Nanobody mutations against a PTS EIIA type-4 domain-containing protein

Target sequence: MKRILIIASHEKMADGMKDTLNFISGGIQETIALSAYVDNRPVEEAVDEVMDGFEGEDEVVVLTDLMVGSVNQKFFKYRTRPHTHIVSGMNLPLAFQIAMEPQGKYITEERMKEIIETAKEELKYVNEVSNDEDEEDE

Starting nanobody, numbered sequentially along the chain: QVQLVESGGGLVQPGGSLRLSCVASGFTISKTVINWFRQAPGKEREFVAGVNLRIDIIYYADSVKGRFTVSRDDAKNTVYLQMNSLKPEDTGVYYCKRASVPPSYDLWGQGTQVTVSS

Folding the sequences together gives this model.
């Protein structure tokens, strides 16, 4: 089995997120960007076409821009698909952590929730952060 | 000839330390992305740690964060993986890789065996 990361957004955010992830990491995770509303294609057709391309054993992780939005809405029906995770309100740390997860091993629901909590912690008000708190980051 | 060569693996007791080296030949590593992967028997390669040498960003898999450290020596064209507090689950063949576009052109080293066992 393989893991596919789908980054999906209104407009070109998804392309930028994919490009940034690959630039920093060197492409350690197979990633598909779905940038909706950049043309006249119906969002549901684009979503369904992407989701149709996977084998039943494939792990699919979908990151969307907004919980309340048409892109997330069109992925919602796939939340019951086996080995499928859908997370809204993505940030780059979330995409990065998923990319670093061991291949060939399914991410459990419990592990995905841990990843989400860690990613939320990267939303920091930098004006209050001290150098001691950041010395492990390069 | 363009290659990466890993060294420094061996047999170590749990809690021990090893330092792996990834030496580049035929190209300069300072503007590349170097990733470390490991592979246990019967399993797929898993990401361990990496560094974008151009912008000096280092990143770690959660399973090794706090125990493993990546460093570089540009004069020796080398990336290091310092592995501390080793556990039996760290056992495997460790590979360094230079990322390419497309990934099918990624450059892999031959690997070095790390065995953590009491």
């Amino acid at each position: 089995m393989k893991r596919i990361l789908i980054i999906a957004s209104h407009e070109k955010m998804a392309d930028g997120m994919k490009d940034t992830l690959n630039f920093i990491s060197g492409g350690i995770q197979e990633t598909i960007a779905l940038s909706a509303y950049v043309d006249n294609r119906p969002v549901e057709e684009a979503v369904d076409e992407v989701m149709d391309g996977f084998e039943g054993e494939d792990e699919v992780v979908v990151l969307t821009d907004l919980m309340v939005g048409s892109v997330n809405q069109k992925f919602f029906k796939y939340r019951t698909r086996p080995h499928t995770h859908i997370v809204s309100g993505m940030n780059l740390p979330l995409a990065f952590q998923i990319a670093m997860e061991p291949q060939g091993k399914y991410i459990t629901e419990e592990r995905m929730k841990e990843i989400i909590e860690t990613a939320k912690e990267e939303l920091k008000y930098v004006n209050e952060v001290s150098n001691d708190e950041d010395e492990e980051d390069e | 000839q363009v290659q990466l060569v890993e060294s420094g693996g061996g047999l170590v007791q749990p809690g021990g330390s090893l330092r792996l080296s990834c030496v580049a030949s035929g190209f300069t590593i300072s503007k590349t992305v170097i990733n470390w992967f490991r592979q246990a028997p019967g399993k797929e390669r898993e990401f361990v740690a990496g560094v974008n040498l151009r912008i000096d960003i280092i990143y770690y898999a959660d399973s090794v964060k706090g125990r493993f450290t990546v460093s570089r020596d540009d004069a020796k064209n080398t990336v290091y993986l310092q592995m501390n507090s080793l556990k039996p689950e760290d056992t495997g063949v460790y590979y360094c890789k230079r990322a390419s576009v497309p990934p099918s052109y990624d450059l892999w080293g031959q690997g070095t065996q790390v065995t953590v066992s009491s």

All structures and binding changes described here came from computational prediction, not measurement.

The first mutant, I57R in CDR2, was predicted to bind far worse than the starting design. Nanobody I57 had only grazed target I24, yet with arginine the complex could not be modelled reliably. A long, charged side chain probably suited this nonpolar spot poorly, and the starting design remained the current lead.

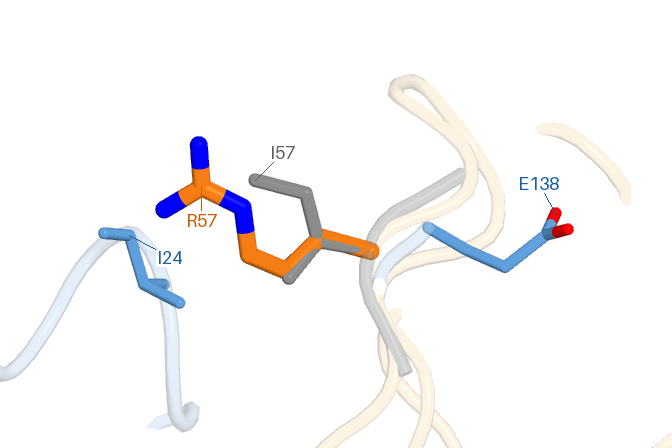
I57R overlaid on the earlier pose near target I24 and E138, with the old side chain gray, the new one orange and target residues blue. In every panel, a dashed line is a polar contact in that particular model; the description keeps to bonds found in a majority of the models.

Combining N52D, D56R and Y59M in CDR2 was predicted to diminish binding sharply. Nanobody N52 had hydrogen-bonded to the backbone of target F23, while Y59 had bonded to the backbone of target S25 and rested against S25, F96 and M100. Nanobody D56 had no lasting contact. No dependable binding geometry emerged, perhaps because those polar anchors were altered together.

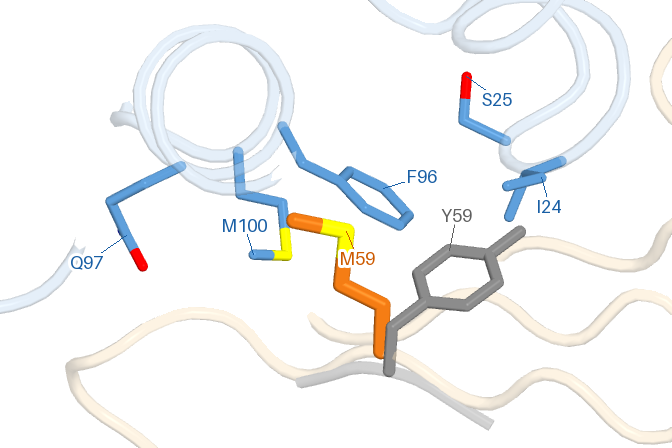
Y59M overlaid on the earlier pose, with target I24, S25, F96, Q97 and M100.

R54Q, also in CDR2, was expected to be a stronger binder and became the current lead. Arginine and glutamine both just brushed target F23, so the contacts did not explain the gain. A shorter, neutral side chain may have been easier to accommodate beside the aromatic ring.

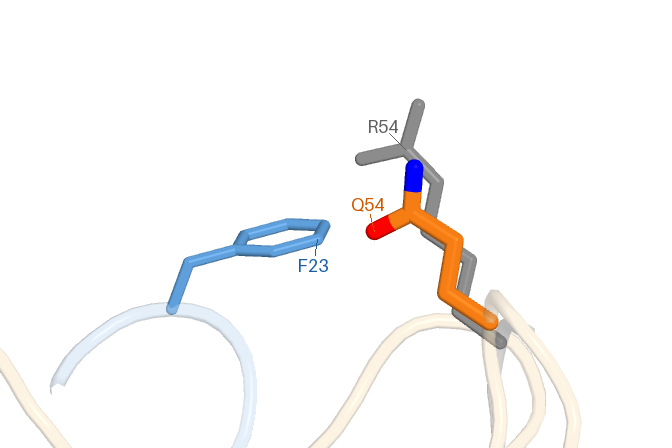
R54Q beside target F23.

With N35T, Q54N and Y59I added, the nanobody was predicted to bind much worse than the current lead. Its N35, in CDR1, had hydrogen-bonded to the backbone of target S25, as had Y59, while Q54 had lightly touched target F23. The mutant's placement was uncertain. Threonine has less reach than asparagine and isoleucine has no hydroxyl, so the hold on S25 may have failed.

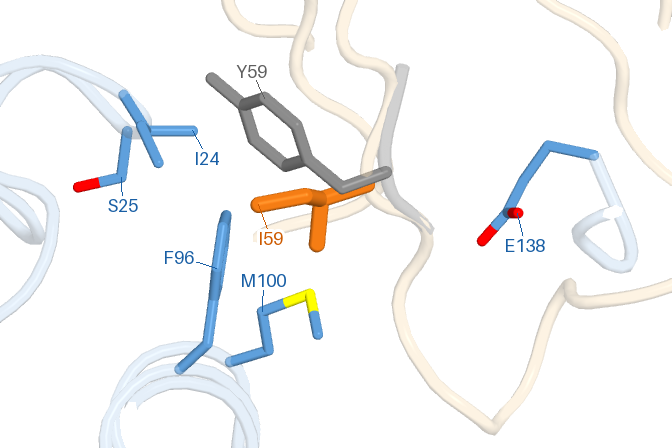
Y59I on the earlier pose, near target I24, S25, F96, M100 and E138.

The mutant carrying N52S, I55V and Y59F was expected to be a far weaker binder. Nanobody S52 touched target I24 but lacked the asparagine's hydrogen bond to target F23, while V55 kept the isoleucine's contact with F23. Nanobody F59 lay against target I24, S25, F96 and M100 without bonding to S25. Nanobody F37 and I57 also gained packing with target I28 and I24, respectively. The added nonpolar contact apparently could not make up for the lost hydrogen bonds.

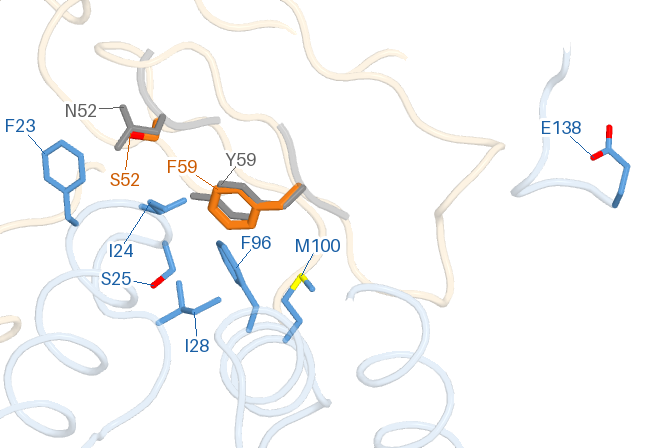
Y59F and N52S among target F23, I24, S25, I28, F96, M100 and E138.

I57F alone was predicted to diminish binding. Where isoleucine had skimmed target I24, phenylalanine pressed against both I24 and F96. More contact did not help here, possibly because the rigid ring was too bulky for the rest of CDR2 to settle well.

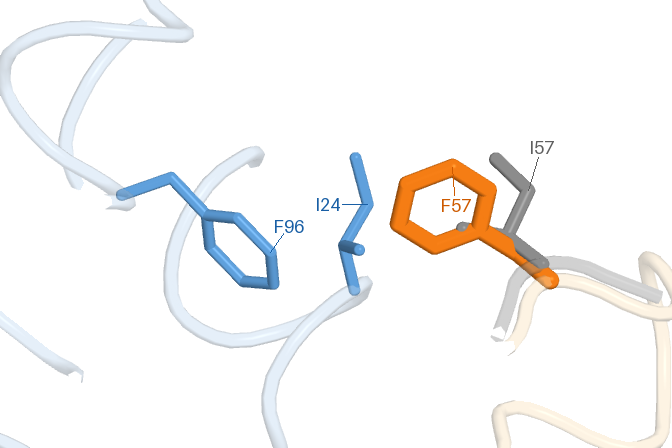
I57F next to target I24 and F96.

I29V in CDR1, L53G in CDR2 and D106N in CDR3 together gave a mutant predicted to bind worse than the current lead. None of these positions held a persistent target contact before or after, but nanobody Y59 lost its hydrogen bond to target S25. The effect was probably indirect, since glycine can loosen a loop and a smaller hydrophobic residue can leave it less supported.

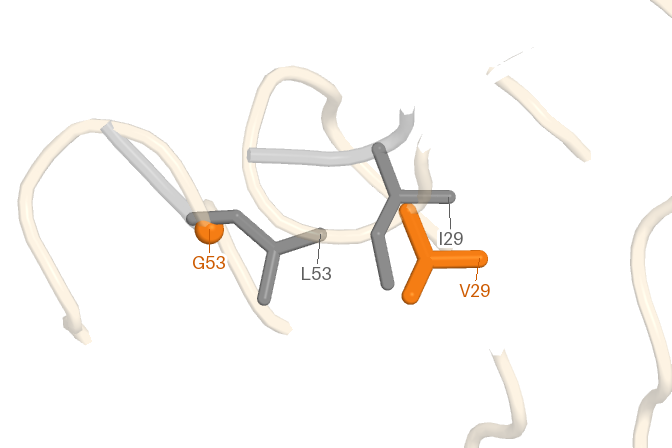
I29V and L53G, with no target residue near enough to be drawn.

A large drop in binding was predicted for N35Q, Y59K and A99G together. Nanobody N35 and Y59 had both bonded to the backbone of target S25, and its A99, in CDR3, had sat against target G26. The model could not position this mutant with confidence. Glutamine may have overshot the backbone, and lysine would have brought a charge to target F96 and M100.

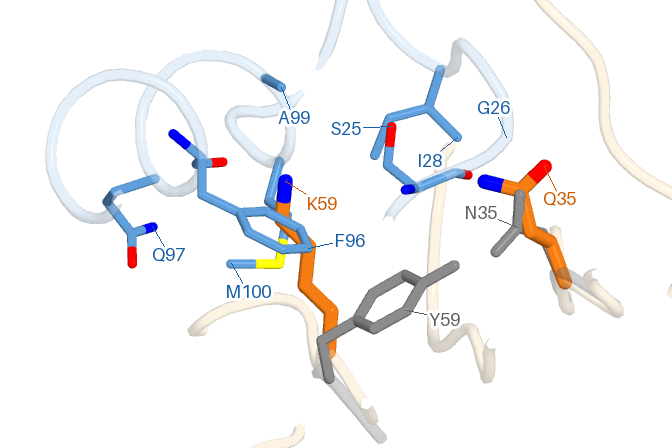
Y59K and N35Q on the earlier pose, with the target's S25, G26, I28, F96, Q97, A99 and M100.

N35R, I55V and Y59Q likewise produced what was expected to be a much weaker binder. No reliable complex remained to show the fate of the bonds to target S25 or of nanobody I55's contact with target F23. Arginine was plausibly too long for position 35, and glutamine a poor substitute for an aromatic ring on a hydrophobic patch.

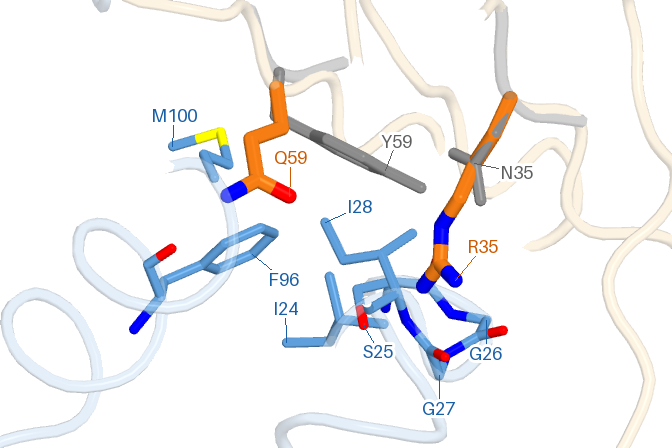
Y59Q and N35R on the earlier pose, near target I24, S25, G26, G27, I28, F96 and M100.

The combination of I58L, Y59F and A99N was predicted to bind worse than the current lead. Nanobody position 58 stayed out of regular contact. Its F59 preserved the packing against target S25, F96 and M100 but lost the hydrogen bond, while N99 kept alanine's contact with target G26 and added a bond to its backbone. Keeping the ring may have helped preserve a defined complex, though the new bond did not rescue the mutant.

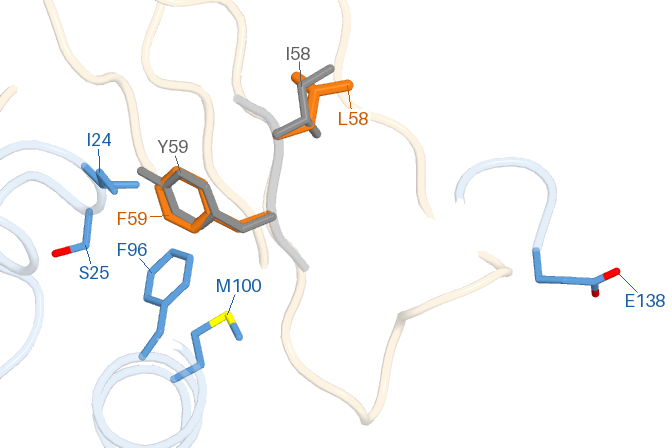
Y59F and I58L near target I24, S25, F96, M100 and E138.

Introducing I55R, Y59R and A99H was predicted to diminish binding greatly. The original residues had met target F23, the S25, F96 and M100 patch, and G26, respectively, and the mutant had no trustworthy docked arrangement. Charge on the hydrophobic surfaces and crowding at G26 were both plausible causes.

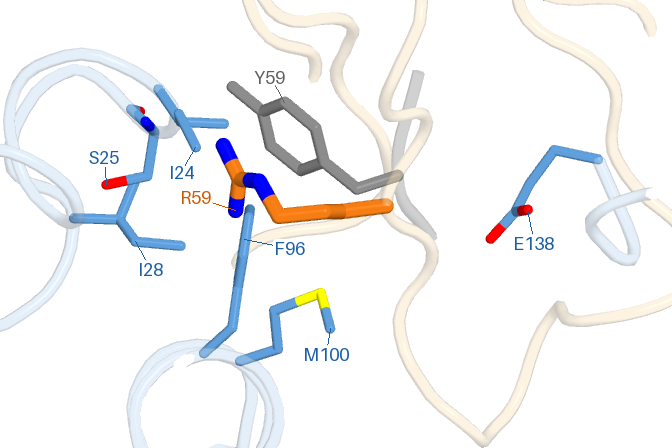
Y59R on the earlier pose, beside target I24, S25, I28, F96, M100 and E138.

N52M by itself was expected to make a far weaker binder, and left the binding mode unresolved. Methionine is longer than asparagine and cannot donate a side-chain hydrogen bond to the backbone of target F23. This single mutation suggested that position 52 needed the small amide itself.

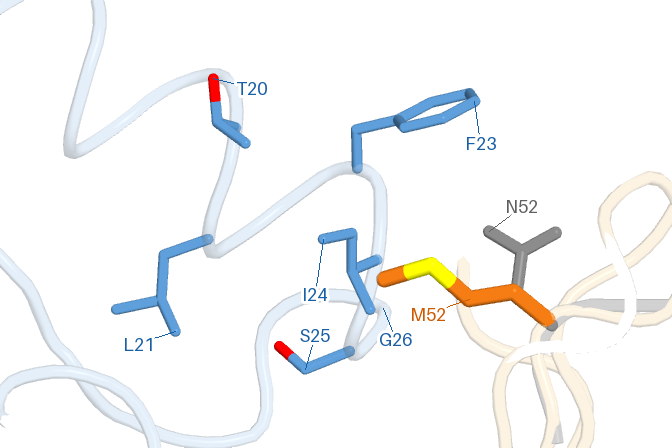
N52M on the earlier pose, with target T20, L21, F23, I24, S25 and G26.

K97Y, at the base of CDR3, was predicted to bind much worse. Lysine had made only a glancing contact with target G26, yet the tyrosine mutant could not be placed reliably. So light a contact explained little, although a broad ring might have crowded the target loop or disturbed CDR3.

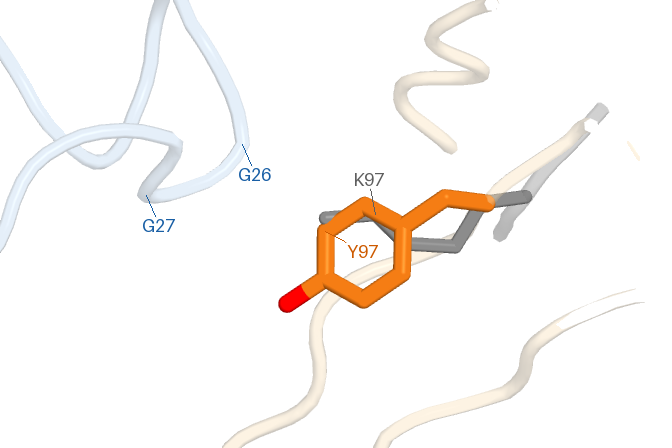
K97Y near target G26 and G27.

For N52E, the prediction was a steep loss of binding, with no convincing complex. Asparagine's amide can donate a hydrogen bond to a backbone carbonyl, the likely form of its link to target F23. Glutamate's longer, negatively charged side chain cannot normally do so, which fitted the result with methionine.

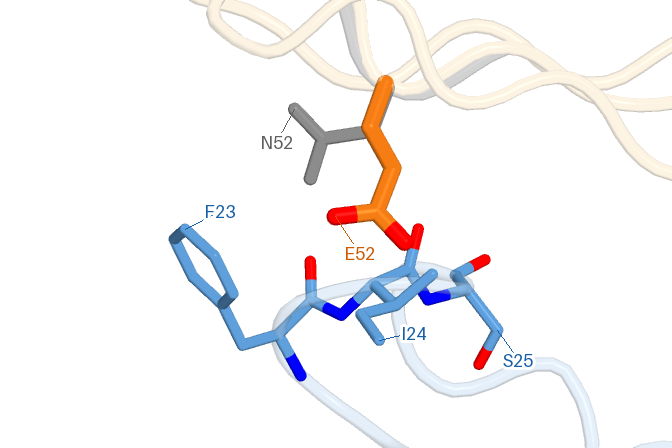
N52E on the earlier pose, beside target F23, I24 and S25.

N35K alone was also predicted to diminish binding heavily. Asparagine had bonded to the backbone of target S25, whereas lysine left the docking in doubt. Lysine can donate hydrogen bonds too, so the likelier problems were its length and the cost of burying a charge.

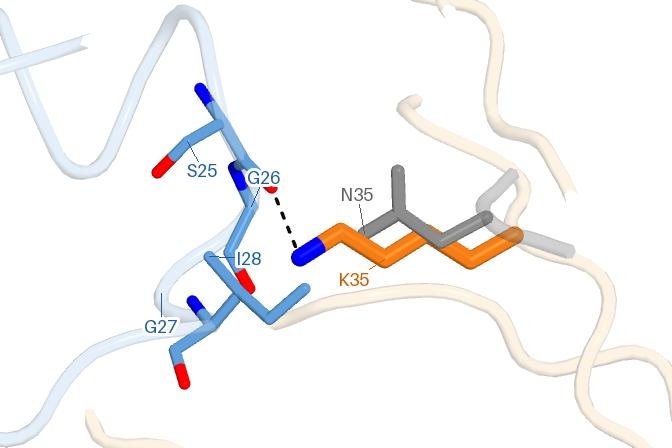
N35K with target S25, G26, G27 and I28.

The CDR2 mutant I55P, I57V and I58L was expected to be a much weaker binder than the current lead. Nanobody I55 had leaned on target F23, I57 had grazed target I24, and I58 had no sustained contact. No well-defined complex was obtained. Proline may have distorted the loop that presented nanobody N52, but its effect was not isolated.

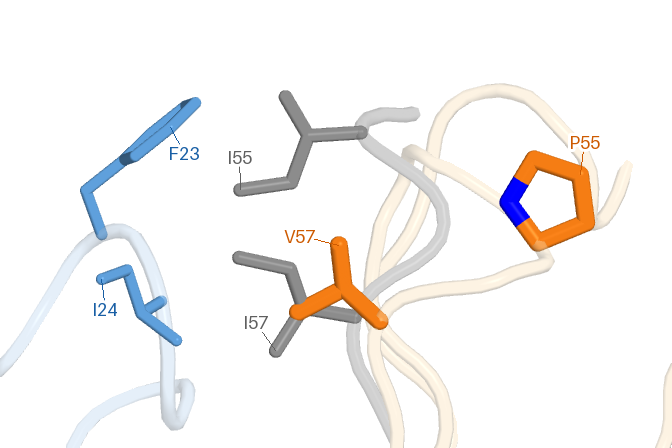
I57V and I55P on the earlier pose, near target F23 and I24.

I57L, A99G and V101S together were predicted to boost binding, and this mutant became the current lead. Nanobody L57 still only brushed target I24, G99 touched target G26 more lightly than alanine had, and position 101 had no stable contact. Elsewhere, nanobody N35 and F37 gained packing against target I28. Trimming CDR3 may have let the target loop settle closer, but no single mutation could be credited. A99G had also appeared in a losing combination, so it was not enough in every setting.

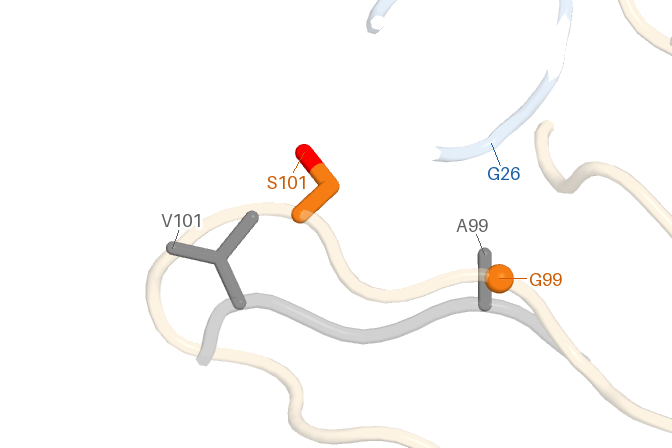
A99G and V101S near target G26.

Adding P102D, S104E and D106N in CDR3 gave a mutant predicted to bind better than the current lead, which it replaced. None of these positions engaged the target consistently before or after, so their contacts offered no explanation. Removing proline and redistributing charge may have changed the loop's shape.

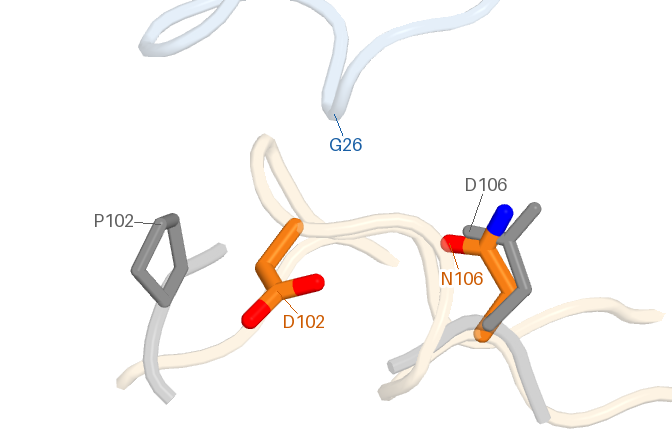
D106N and P102D, with target G26.

That mutant was the best overall, with a confidently modelled interface, and was predicted to bind far better than the starting design. It carried R54Q, I57L, A99G, V101S, P102D, S104E and D106N.

Final sequence: QVQLVESGGGLVQPGGSLRLSCVASGFTISKTVINWFRQAPGKEREFVAGVNLQIDLIYYADSVKGRFTVSRDDAKNTVYLQMNSLKPEDTGVYYCKRGSSDPEYNLWGQGTQVTVSS

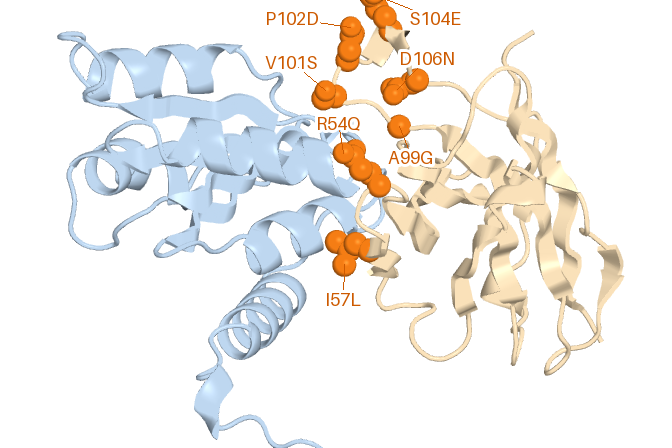
The final complex, with the target pale blue, the nanobody pale orange and side chains differing from the start as orange spheres.

Overall, the predictions favored short polar groups meeting the target's backbone from F23 to G26, surrounded by hydrophobic contacts. In the final model, nanobody N52 hydrogen-bonded to the backbone of target F23 and I24, and N35 to that of S25. Every mutant that replaced either asparagine was predicted to bind far worse. Nanobody S100 made a backbone-to-backbone bond with target G26, against which nanobody V33 also rested.

Around these bonds, nanobody Q54 and I55 covered target F23, its N35, F37 and F47 met target I28, and S101 touched target N22. Nanobody Y59 lay on target F96 and M100, with F47 also reaching M100. Tyrosine appeared to be the safest choice at position 59, although it was never mutated alone and its bond to S25 was absent from the final model. In the framework, E44 bonded to the backbone of target G104, and D62 formed a salt bridge with target R111 despite lying near the like-charged target E101.

The predictions thus favored keeping nanobody N35, N52 and Y59, with glutamine at 54, a medium aliphatic side chain at 55 and 57, and a small residue at 99. They argued against long or charged replacements for the asparagines, arginine at 57, and aromatic rings at 57 or 97. The predicted gains came from positions that had touched the target modestly or not at all, with the central residues left in place.